Student: What is the starting design, and how does it sit on its target?

The target is a VOC domain-containing protein from Bacteroidota: MTNPVGWFDIYVSDIDRAKKFYQTVFNTQLTDLPAEWGKQSAFPADFEGLNISGALVEKADRVAGGNNTVVYFVSGDCVTEEARVEQAGGKVLRPKMSIGEFGFVSILQDTEGNTIGLHSRQ

The starting minibinder has 92 residues: MSYSEAKRIADRIREEIKRRLGVLAIVQVIEKDGRIRVNVFGHPEQPEIRKSTLKPEGDIYVLSFAFRDPETDRVTNYDIIVRGDRVTIERR

The two are predicted to dock like this:
Amino acid sequence: MTNPVGWFDIYVSDIDRAKKFYQTVFNTQLTDLPAEWGKQSAFPADFEGLNISGALVEKADRVAGGNNTVVYFVSGDCVTEEARVEQAGGKVLRPKMSIGEFGFVSILQDTEGNTIGLHSRQ
Amino acid sequence: MSYSEAKRIADRIREEIKRRLGVLAIVQVIEKDGRIRVNVFGHPEQPEIRKSTLKPEGDIYVLSFAFRDPETDRVTNYDIIVRGDRVTIERR
């Protein structure tokens, strides 16, 4: 059985600024797609993990920010990523908060005005 | 294999797939828990390539993947063979 979600796009206004934010906060490297695909940069896809990934996408006819959908990124402990957010140019909208038996969440805003989440089990 | 070696190999794999098959693949180097993996997959809007990972086989590395031809819908299997700094694609 496979997850029904297989990919996500996060629209951004400035892909270089957005890449800096996500690479800093998650301490990771994104993969730029060839220019034929437009301005896109993909998150790592760990085939042995959840096997779900996505991309930052800059398109002139897409509005960044004010998103209706929140992507929750996997975290070992929300405070780890949370502590990097302001230096990376974002905002912590809701600091690490317990959600009972399901662990912890944090709500962030990236440099593009998108709301994103973190989920950790500790 | 070092991370810098893996990155160079990944670029050559992407270029060889484009040259041989005319498609753009995402080729990523993942470093996790002291292990380095080279993964190949297609973009969701044009998913002609099934996901695959580079694996050691003796003194070479092989990445086996399936390619769906977008015009005929036929699936063909390929091996990417890495010998040192040389990358080739062979149809199976």

Tutor: Every structure and outcome here is a computational prediction, not an observation. Two binder strands lay Ile26, Gln28, Ile30, Asn39 and Phe41 against target loops, notably the stretch from Phe43 to Phe47. Binder loop residues 43 to 46 meet the target's Trp7 and Trp37, while binder Lys18, Lys32 and Arg37 form salt bridges with target Glu36, Asp46 and Glu48, respectively.

Student: The first round swaps binder Pro44→Ser. What happens?

Tutor: It ranks lower, so the starting design remains the incumbent, the best so far. Proline rests against target Trp7, and the serine variant has no reliable placement. Serine probably offers less nonpolar surface and loosens the loop.

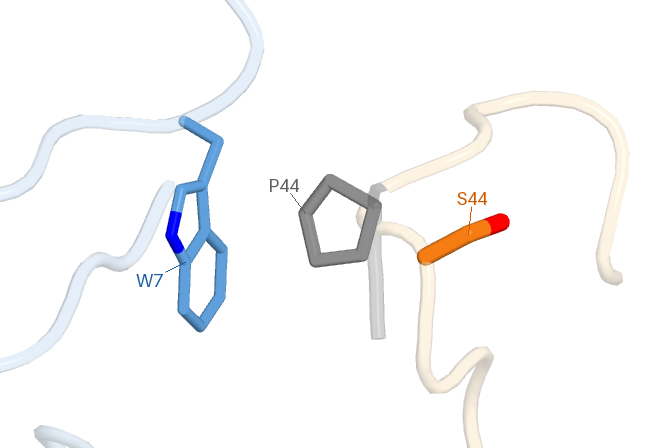
Pro44→Ser beside target Trp7, with the old side chain gray, the new one orange and target residues blue. The close-ups each come from a single predicted structure, whose polar contacts are dashed; some don't hold up in repeat predictions, and the text doesn't count them.

Student: What about Ile26→Val, Gln28→Tyr and Lys51→Leu together?

Tutor: They score below the incumbent, with no dependable pose. Originally, Ile26 touches target Leu33, Lys51 hydrogen-bonds to target Asn51, and Gln28 bonds to target Thr31 and the backbone of Phe43 and Ala45. Disrupting those bonds may matter, but no swap is isolated.

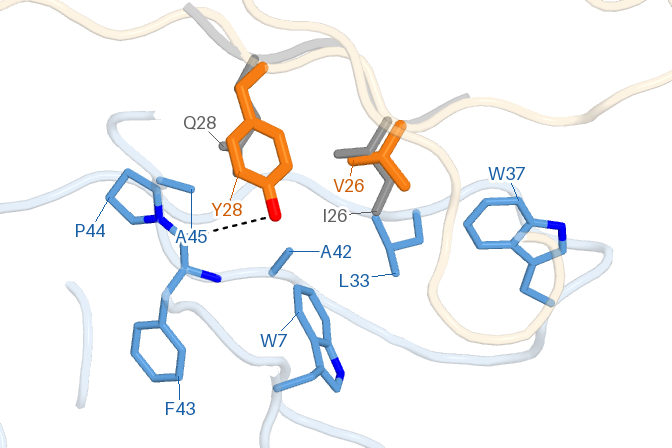
Gln28→Tyr and Ile26→Val near target Leu33, Phe43, Pro44 and Ala45.

Student: And Val23→Ala with His43→Met?

Tutor: That pair underperforms in silico, and its position is uncertain. Val23 has no lasting target contact, whereas His43 lies against target Trp37 and hydrogen-bonds to Gln40, a bond methionine is unlikely to replace.

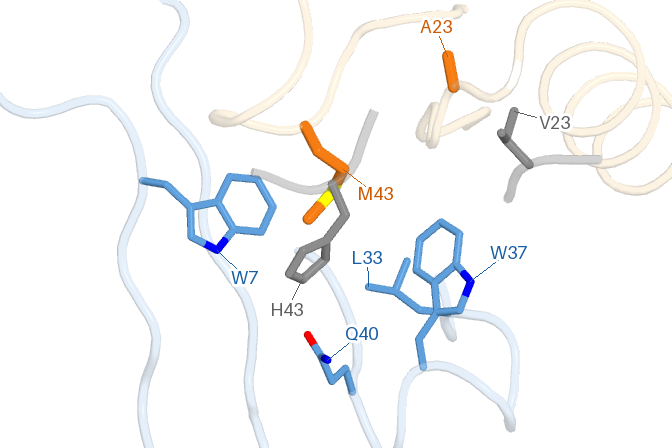
His43→Met and Val23→Ala with target Trp7, Leu33, Trp37 and Gln40.

Student: How does Gln46→His fare?

Tutor: It ranks far higher and becomes the incumbent. Both side chains contact target Trp37, but a flat imidazole may fit the indole better. Binder Ile26 now also reaches Trp37, and binder His43 reaches target Trp7, suggesting a closer fit around both tryptophans.

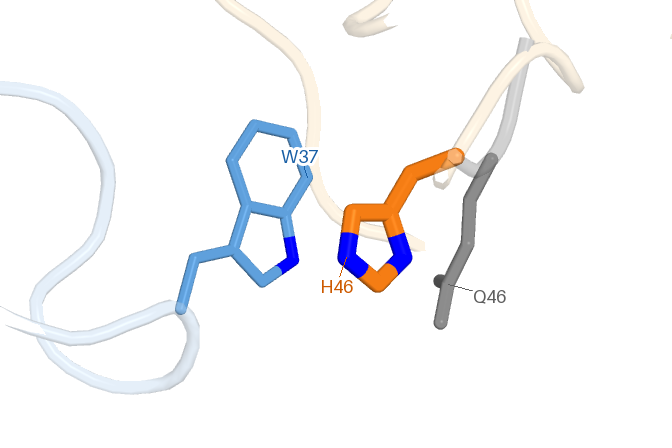
Gln46→His beside target Trp37.

Student: With His46 in place, what do Ala25→Trp, Gln28→Ile and Lys51→Leu do?

Tutor: The result is far inferior by the score and cannot be placed reliably. Ala25 only grazes target Pro34 and Trp37, and tryptophan might not fit there. The other swaps remove the polar groups that bond to target Thr31, the nearby backbone and Asn51.

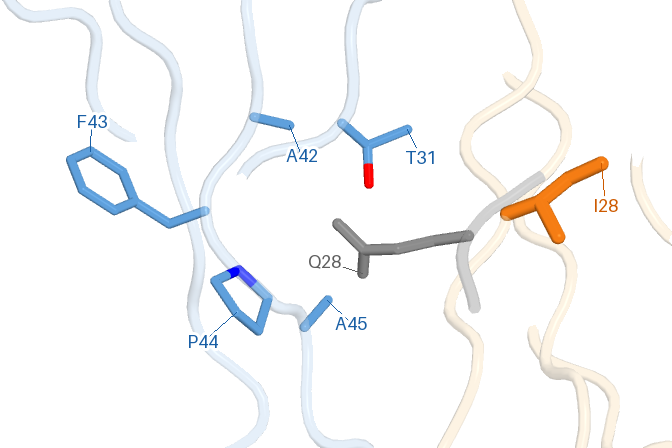
Gln28→Ile, overlaid on the earlier design's pose, near target Thr31, Phe43 and Ala45.

Student: What comes of Gln28→Asn and His46→Met?

Tutor: They score far below the incumbent, leaving the pose unresolved. Asparagine keeps the amide but may be too short for glutamine's hydrogen bonds, while methionine gives up the ring against target Trp37.

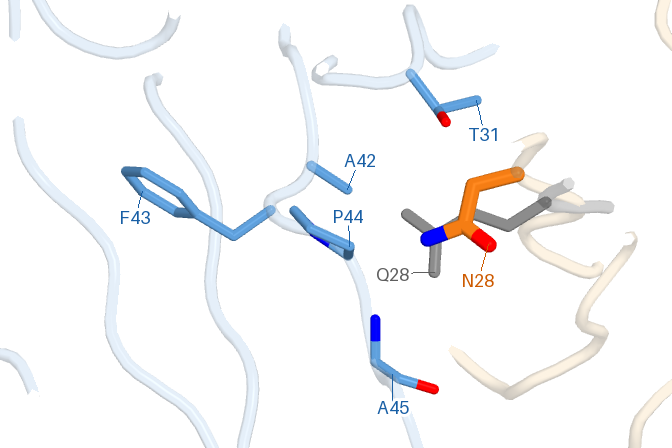
Gln28→Asn near target Thr31, Phe43 and Ala45.

Student: And Ser52→Pro alone?

Tutor: It ranks far lower, without a trustworthy pose. Serine only brushes target Phe47, so contacts explain little. Proline may force an unsuitable shape on this binder loop.

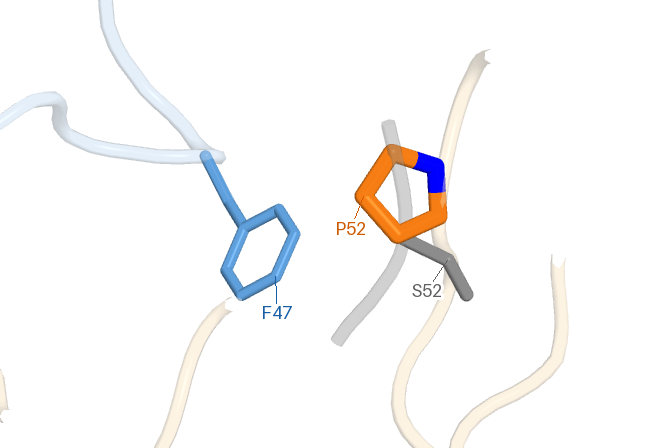
Ser52→Pro beside target Phe47.

Student: How about Leu24→Glu with Lys51→Gly?

Tutor: This variant is inferior by the score. Glu24 keeps leucine's contacts with target Pro34, Glu36 and Trp37, but brings a negative charge close to Glu36. Gly51 loses the bond to target Asn51 and most contact with Phe47. Either change could be costly.

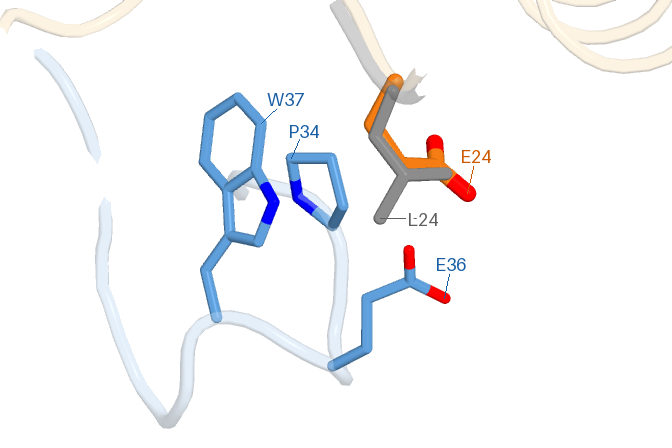
Leu24→Glu among target Pro34, Glu36 and Trp37.

Student: What does the round with Gln28→Tyr and Val40→His give?

Tutor: It underperforms heavily in silico, and no clear pose emerges. Tyrosine probably cannot reproduce glutamine's bonds to the target loop. Val40 hardly meets target Phe47, so histidine there might instead disturb the binder's own strand.

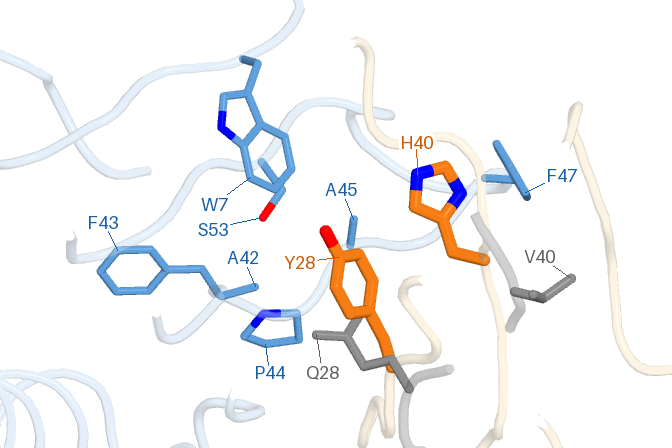
Gln28→Tyr and Val40→His near target Phe43, Pro44, Ala45 and Phe47.

Student: And Tyr3→Phe with Thr53→Glu?

Tutor: They rank lower. Either ring at position 3 only skims target Gln29. Glu53 makes fuller contact with target Phe47 than threonine does, but binder Phe41 loses its contact with that ring. That loss may outweigh new contacts from binder Ile30 and Lys51 to target Asp46 and Ala45.

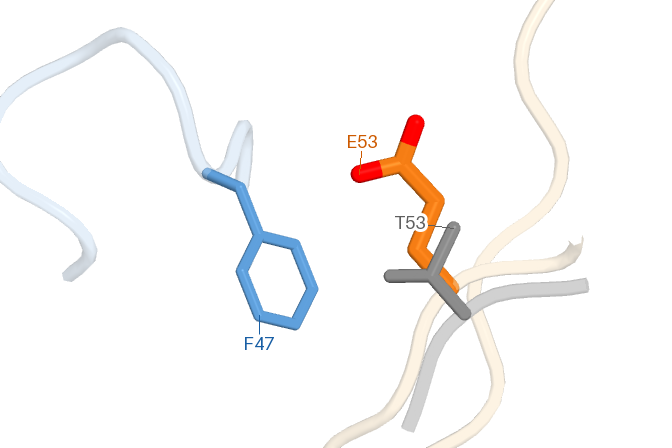
Thr53→Glu beside target Phe47.

Student: What happens with Ser52→Tyr?

Tutor: It scores far below the incumbent and lacks a credible placement. Serine's faint contact with target Phe47 again explains little. Since proline and tyrosine both fare badly, the loop may need a small, adaptable residue here.

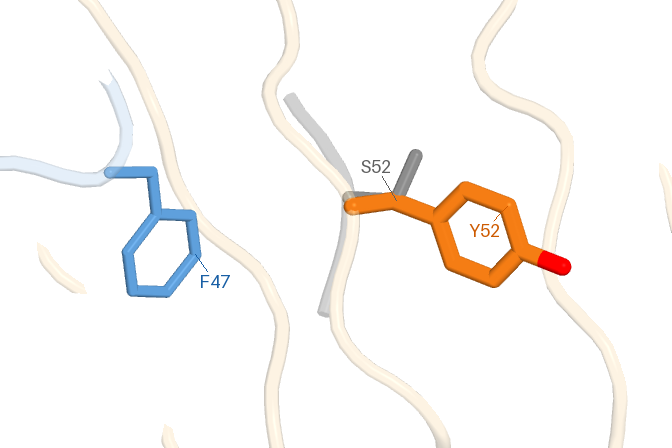
Ser52→Tyr beside target Phe47.

Student: How do Gln28→Lys, Phe41→Leu and Lys51→Ile compare?

Tutor: Together they rank far lower, with no settled pose. They remove Gln28's amide, Lys51's bond to target Asn51, and the ring that Phe41 sets against target Trp7, Ala45 and Phe47. Their separate costs are unknown.

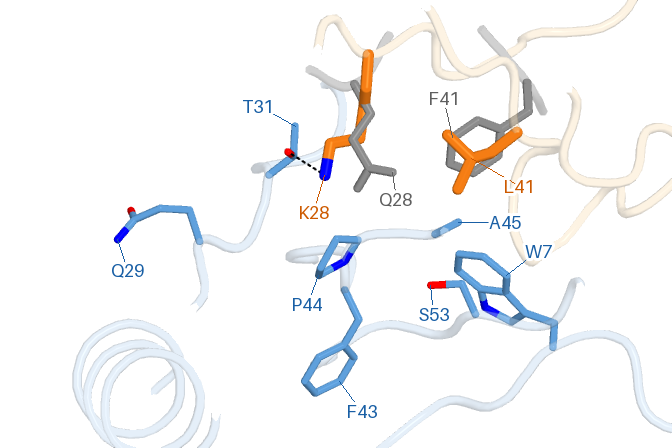
Gln28→Lys and Phe41→Leu near target Trp7, Thr31 and Ala45.

Student: What about Tyr3→Gln, Leu24→Ile and His46→Asp?

Tutor: That set is far inferior by the score, and its placement is doubtful. Tyr3 is marginal to the interface, but Leu24 and His46 both touch target Trp37. Isoleucine branches differently, and aspartate replaces a ring with a charge that may suit this acidic target poorly.

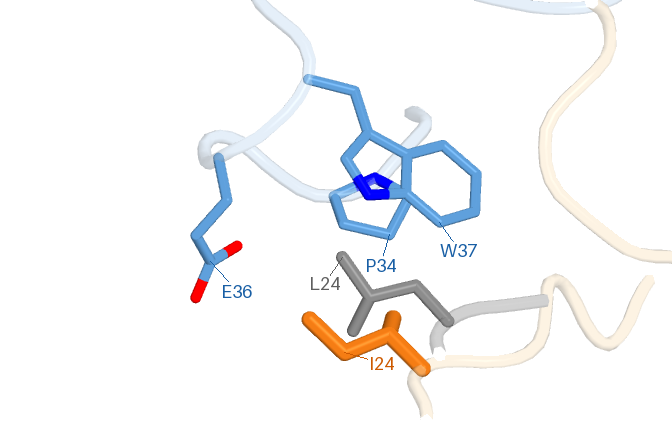
Leu24→Ile among target Pro34, Glu36 and Trp37.

Student: And His43→Lys with Glu57→Arg?

Tutor: The pair outperforms the incumbent in silico, and both swaps carry forward. Lys43 keeps histidine's contacts with target Trp7 and Trp37, adding a salt bridge to Asp9 and a hydrogen bond to Gln40. A long hydrocarbon stem with a charged tip plausibly suits that mixed patch. Binder position 57 has no lasting contact before or after, though its charge reversal could contribute.

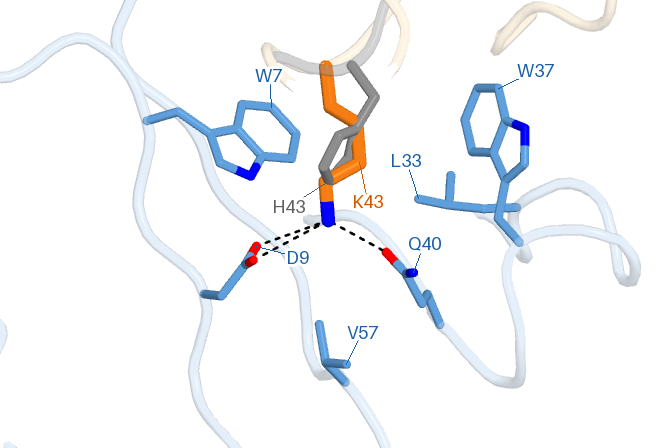
His43→Lys among target Trp7, Asp9, Trp37 and Gln40.

Student: What does Phe41→Val do to that design?

Tutor: It ranks lower. Valine still touches target Trp7 and Ala45 but no longer reaches Phe47, which binder Thr53 now contacts. Binder Lys18 also loses its bridge to target Glu36, and Lys43 its contact with Trp37. The larger ring seems to seat the binder better.

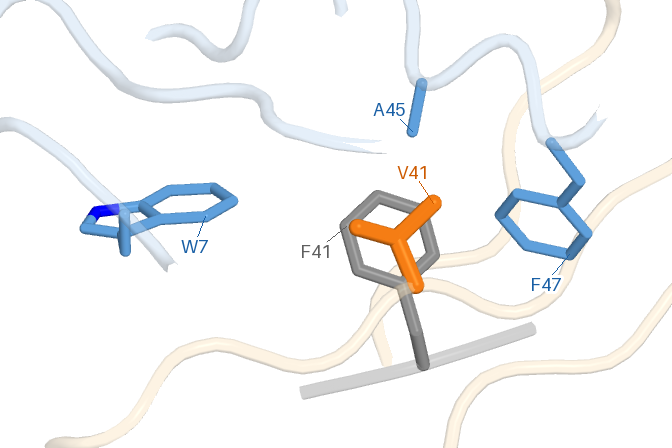
Phe41→Val among target Trp7, Ala45 and Phe47.

Student: How about Leu24→Gln and Lys43→Gln?

Tutor: They score far below the incumbent. Both positions keep their packing, and Gln24 adds a hydrogen bond to target Glu36. Gln43 still bonds to target Gln40 but loses the Asp9 salt bridge. That suggests the charge matters, although a polar residue at 24 may also cost something.

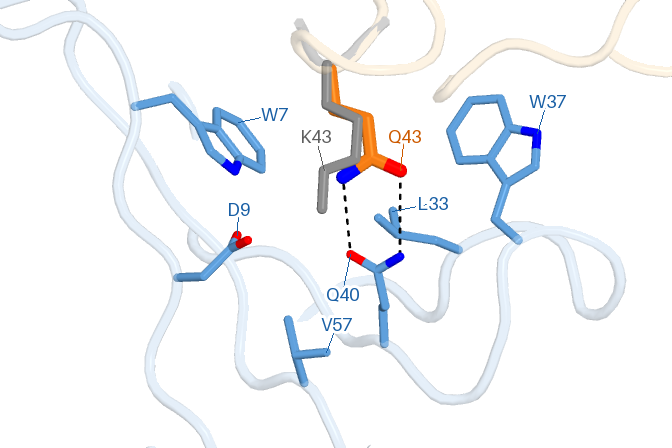
Lys43→Gln among target Trp7, Asp9, Trp37 and Gln40.

Student: What follows from Lys7→Glu, Ile30→Val and Arg50→Ser?

Tutor: This variant is superior by the score and becomes the incumbent. Val30 touches target Pro44 as isoleucine does, and binder positions 7 and 50 have no persistent target contact either way. Binder Arg37 gains a bond to the target's Ala45 backbone and contact with Asp46, while binder Lys55 pairs with target Glu48. However, the salt bridges from binder Lys18, Lys32 and Arg37 disappear, so the contacts give no clear explanation.

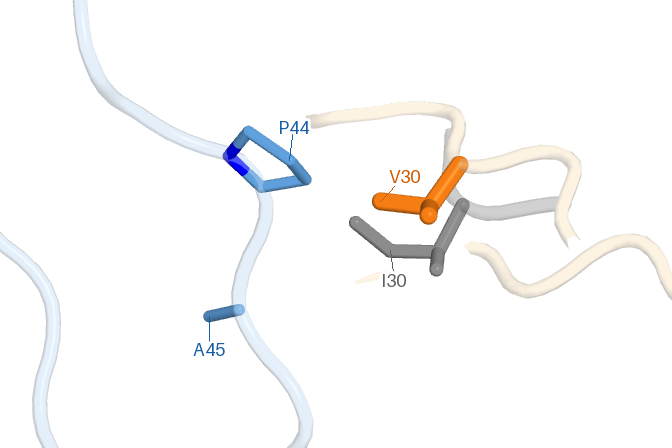
Ile30→Val beside target Pro44 and Ala45.

Student: And Asn39→Ser with His46→Lys?

Tutor: They underperform by a wide margin in silico. Ser39 still touches target Phe47 but loses asparagine's bond to the Ala45 backbone. His46 both packs against and hydrogen-bonds to target Trp37 in the incumbent, whereas Lys46 holds no lasting contact. Binder Glu45 no longer sits close to the like-charged target Asp9, but that apparently cannot compensate.

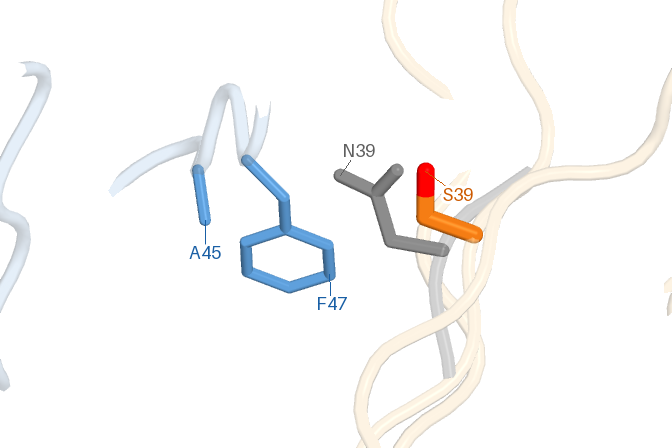
Asn39→Ser beside target Ala45 and Phe47.

Student: Which design ranks highest overall?

Tutor: The one carrying Lys7→Glu, Ile30→Val, His43→Lys, Gln46→His, Arg50→Ser and Glu57→Arg. It scores far above the start, and its interface is predicted with confidence.

Its sequence is: MSYSEAERIADRIREEIKRRLGVLAIVQVVEKDGRIRVNVFGKPEHPEISKSTLKPRGDIYVLSFAFRDPETDRVTNYDIIVRGDRVTIERR

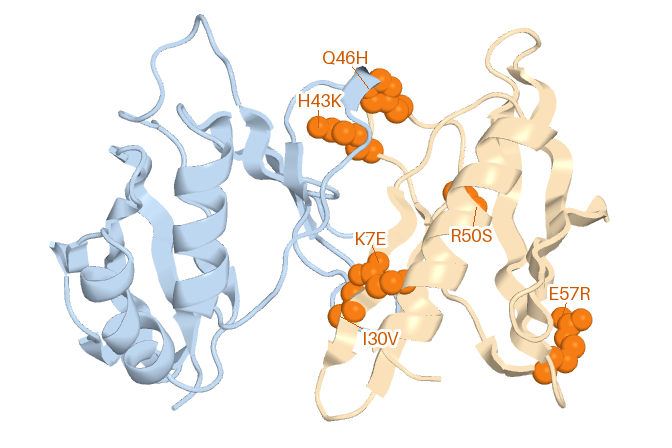
The final complex, with the target pale blue, the binder pale orange and side chains that differ from the start as orange spheres.

Student: So what does this target want from a binder?

Tutor: The predictions favor covering the target's Trp7 and Trp37 with binder Pro44, His46 and Phe41, whose large ring also reaches target Phe47. Single swaps support each of these. They also favor a long, positive side chain at binder position 43 to reach target Asp9, and nonpolar Leu24 and Ile26 beside Trp37.

Along the target's loops, the preferred design supplies hydrogen bonds from Gln28, Arg37, Asn39 and Lys51, nonpolar contact from Val30, and a salt bridge from Lys55. Support for these, and for positions 24, 26 and 43, comes only from combined swaps or modelled contacts.

The predictions argue against proline or tyrosine at binder position 52, a smaller side chain at 41 and serine at 44. Less directly, they discourage replacing Gln28, Lys51 or His46, or placing a negative charge beside target Glu36.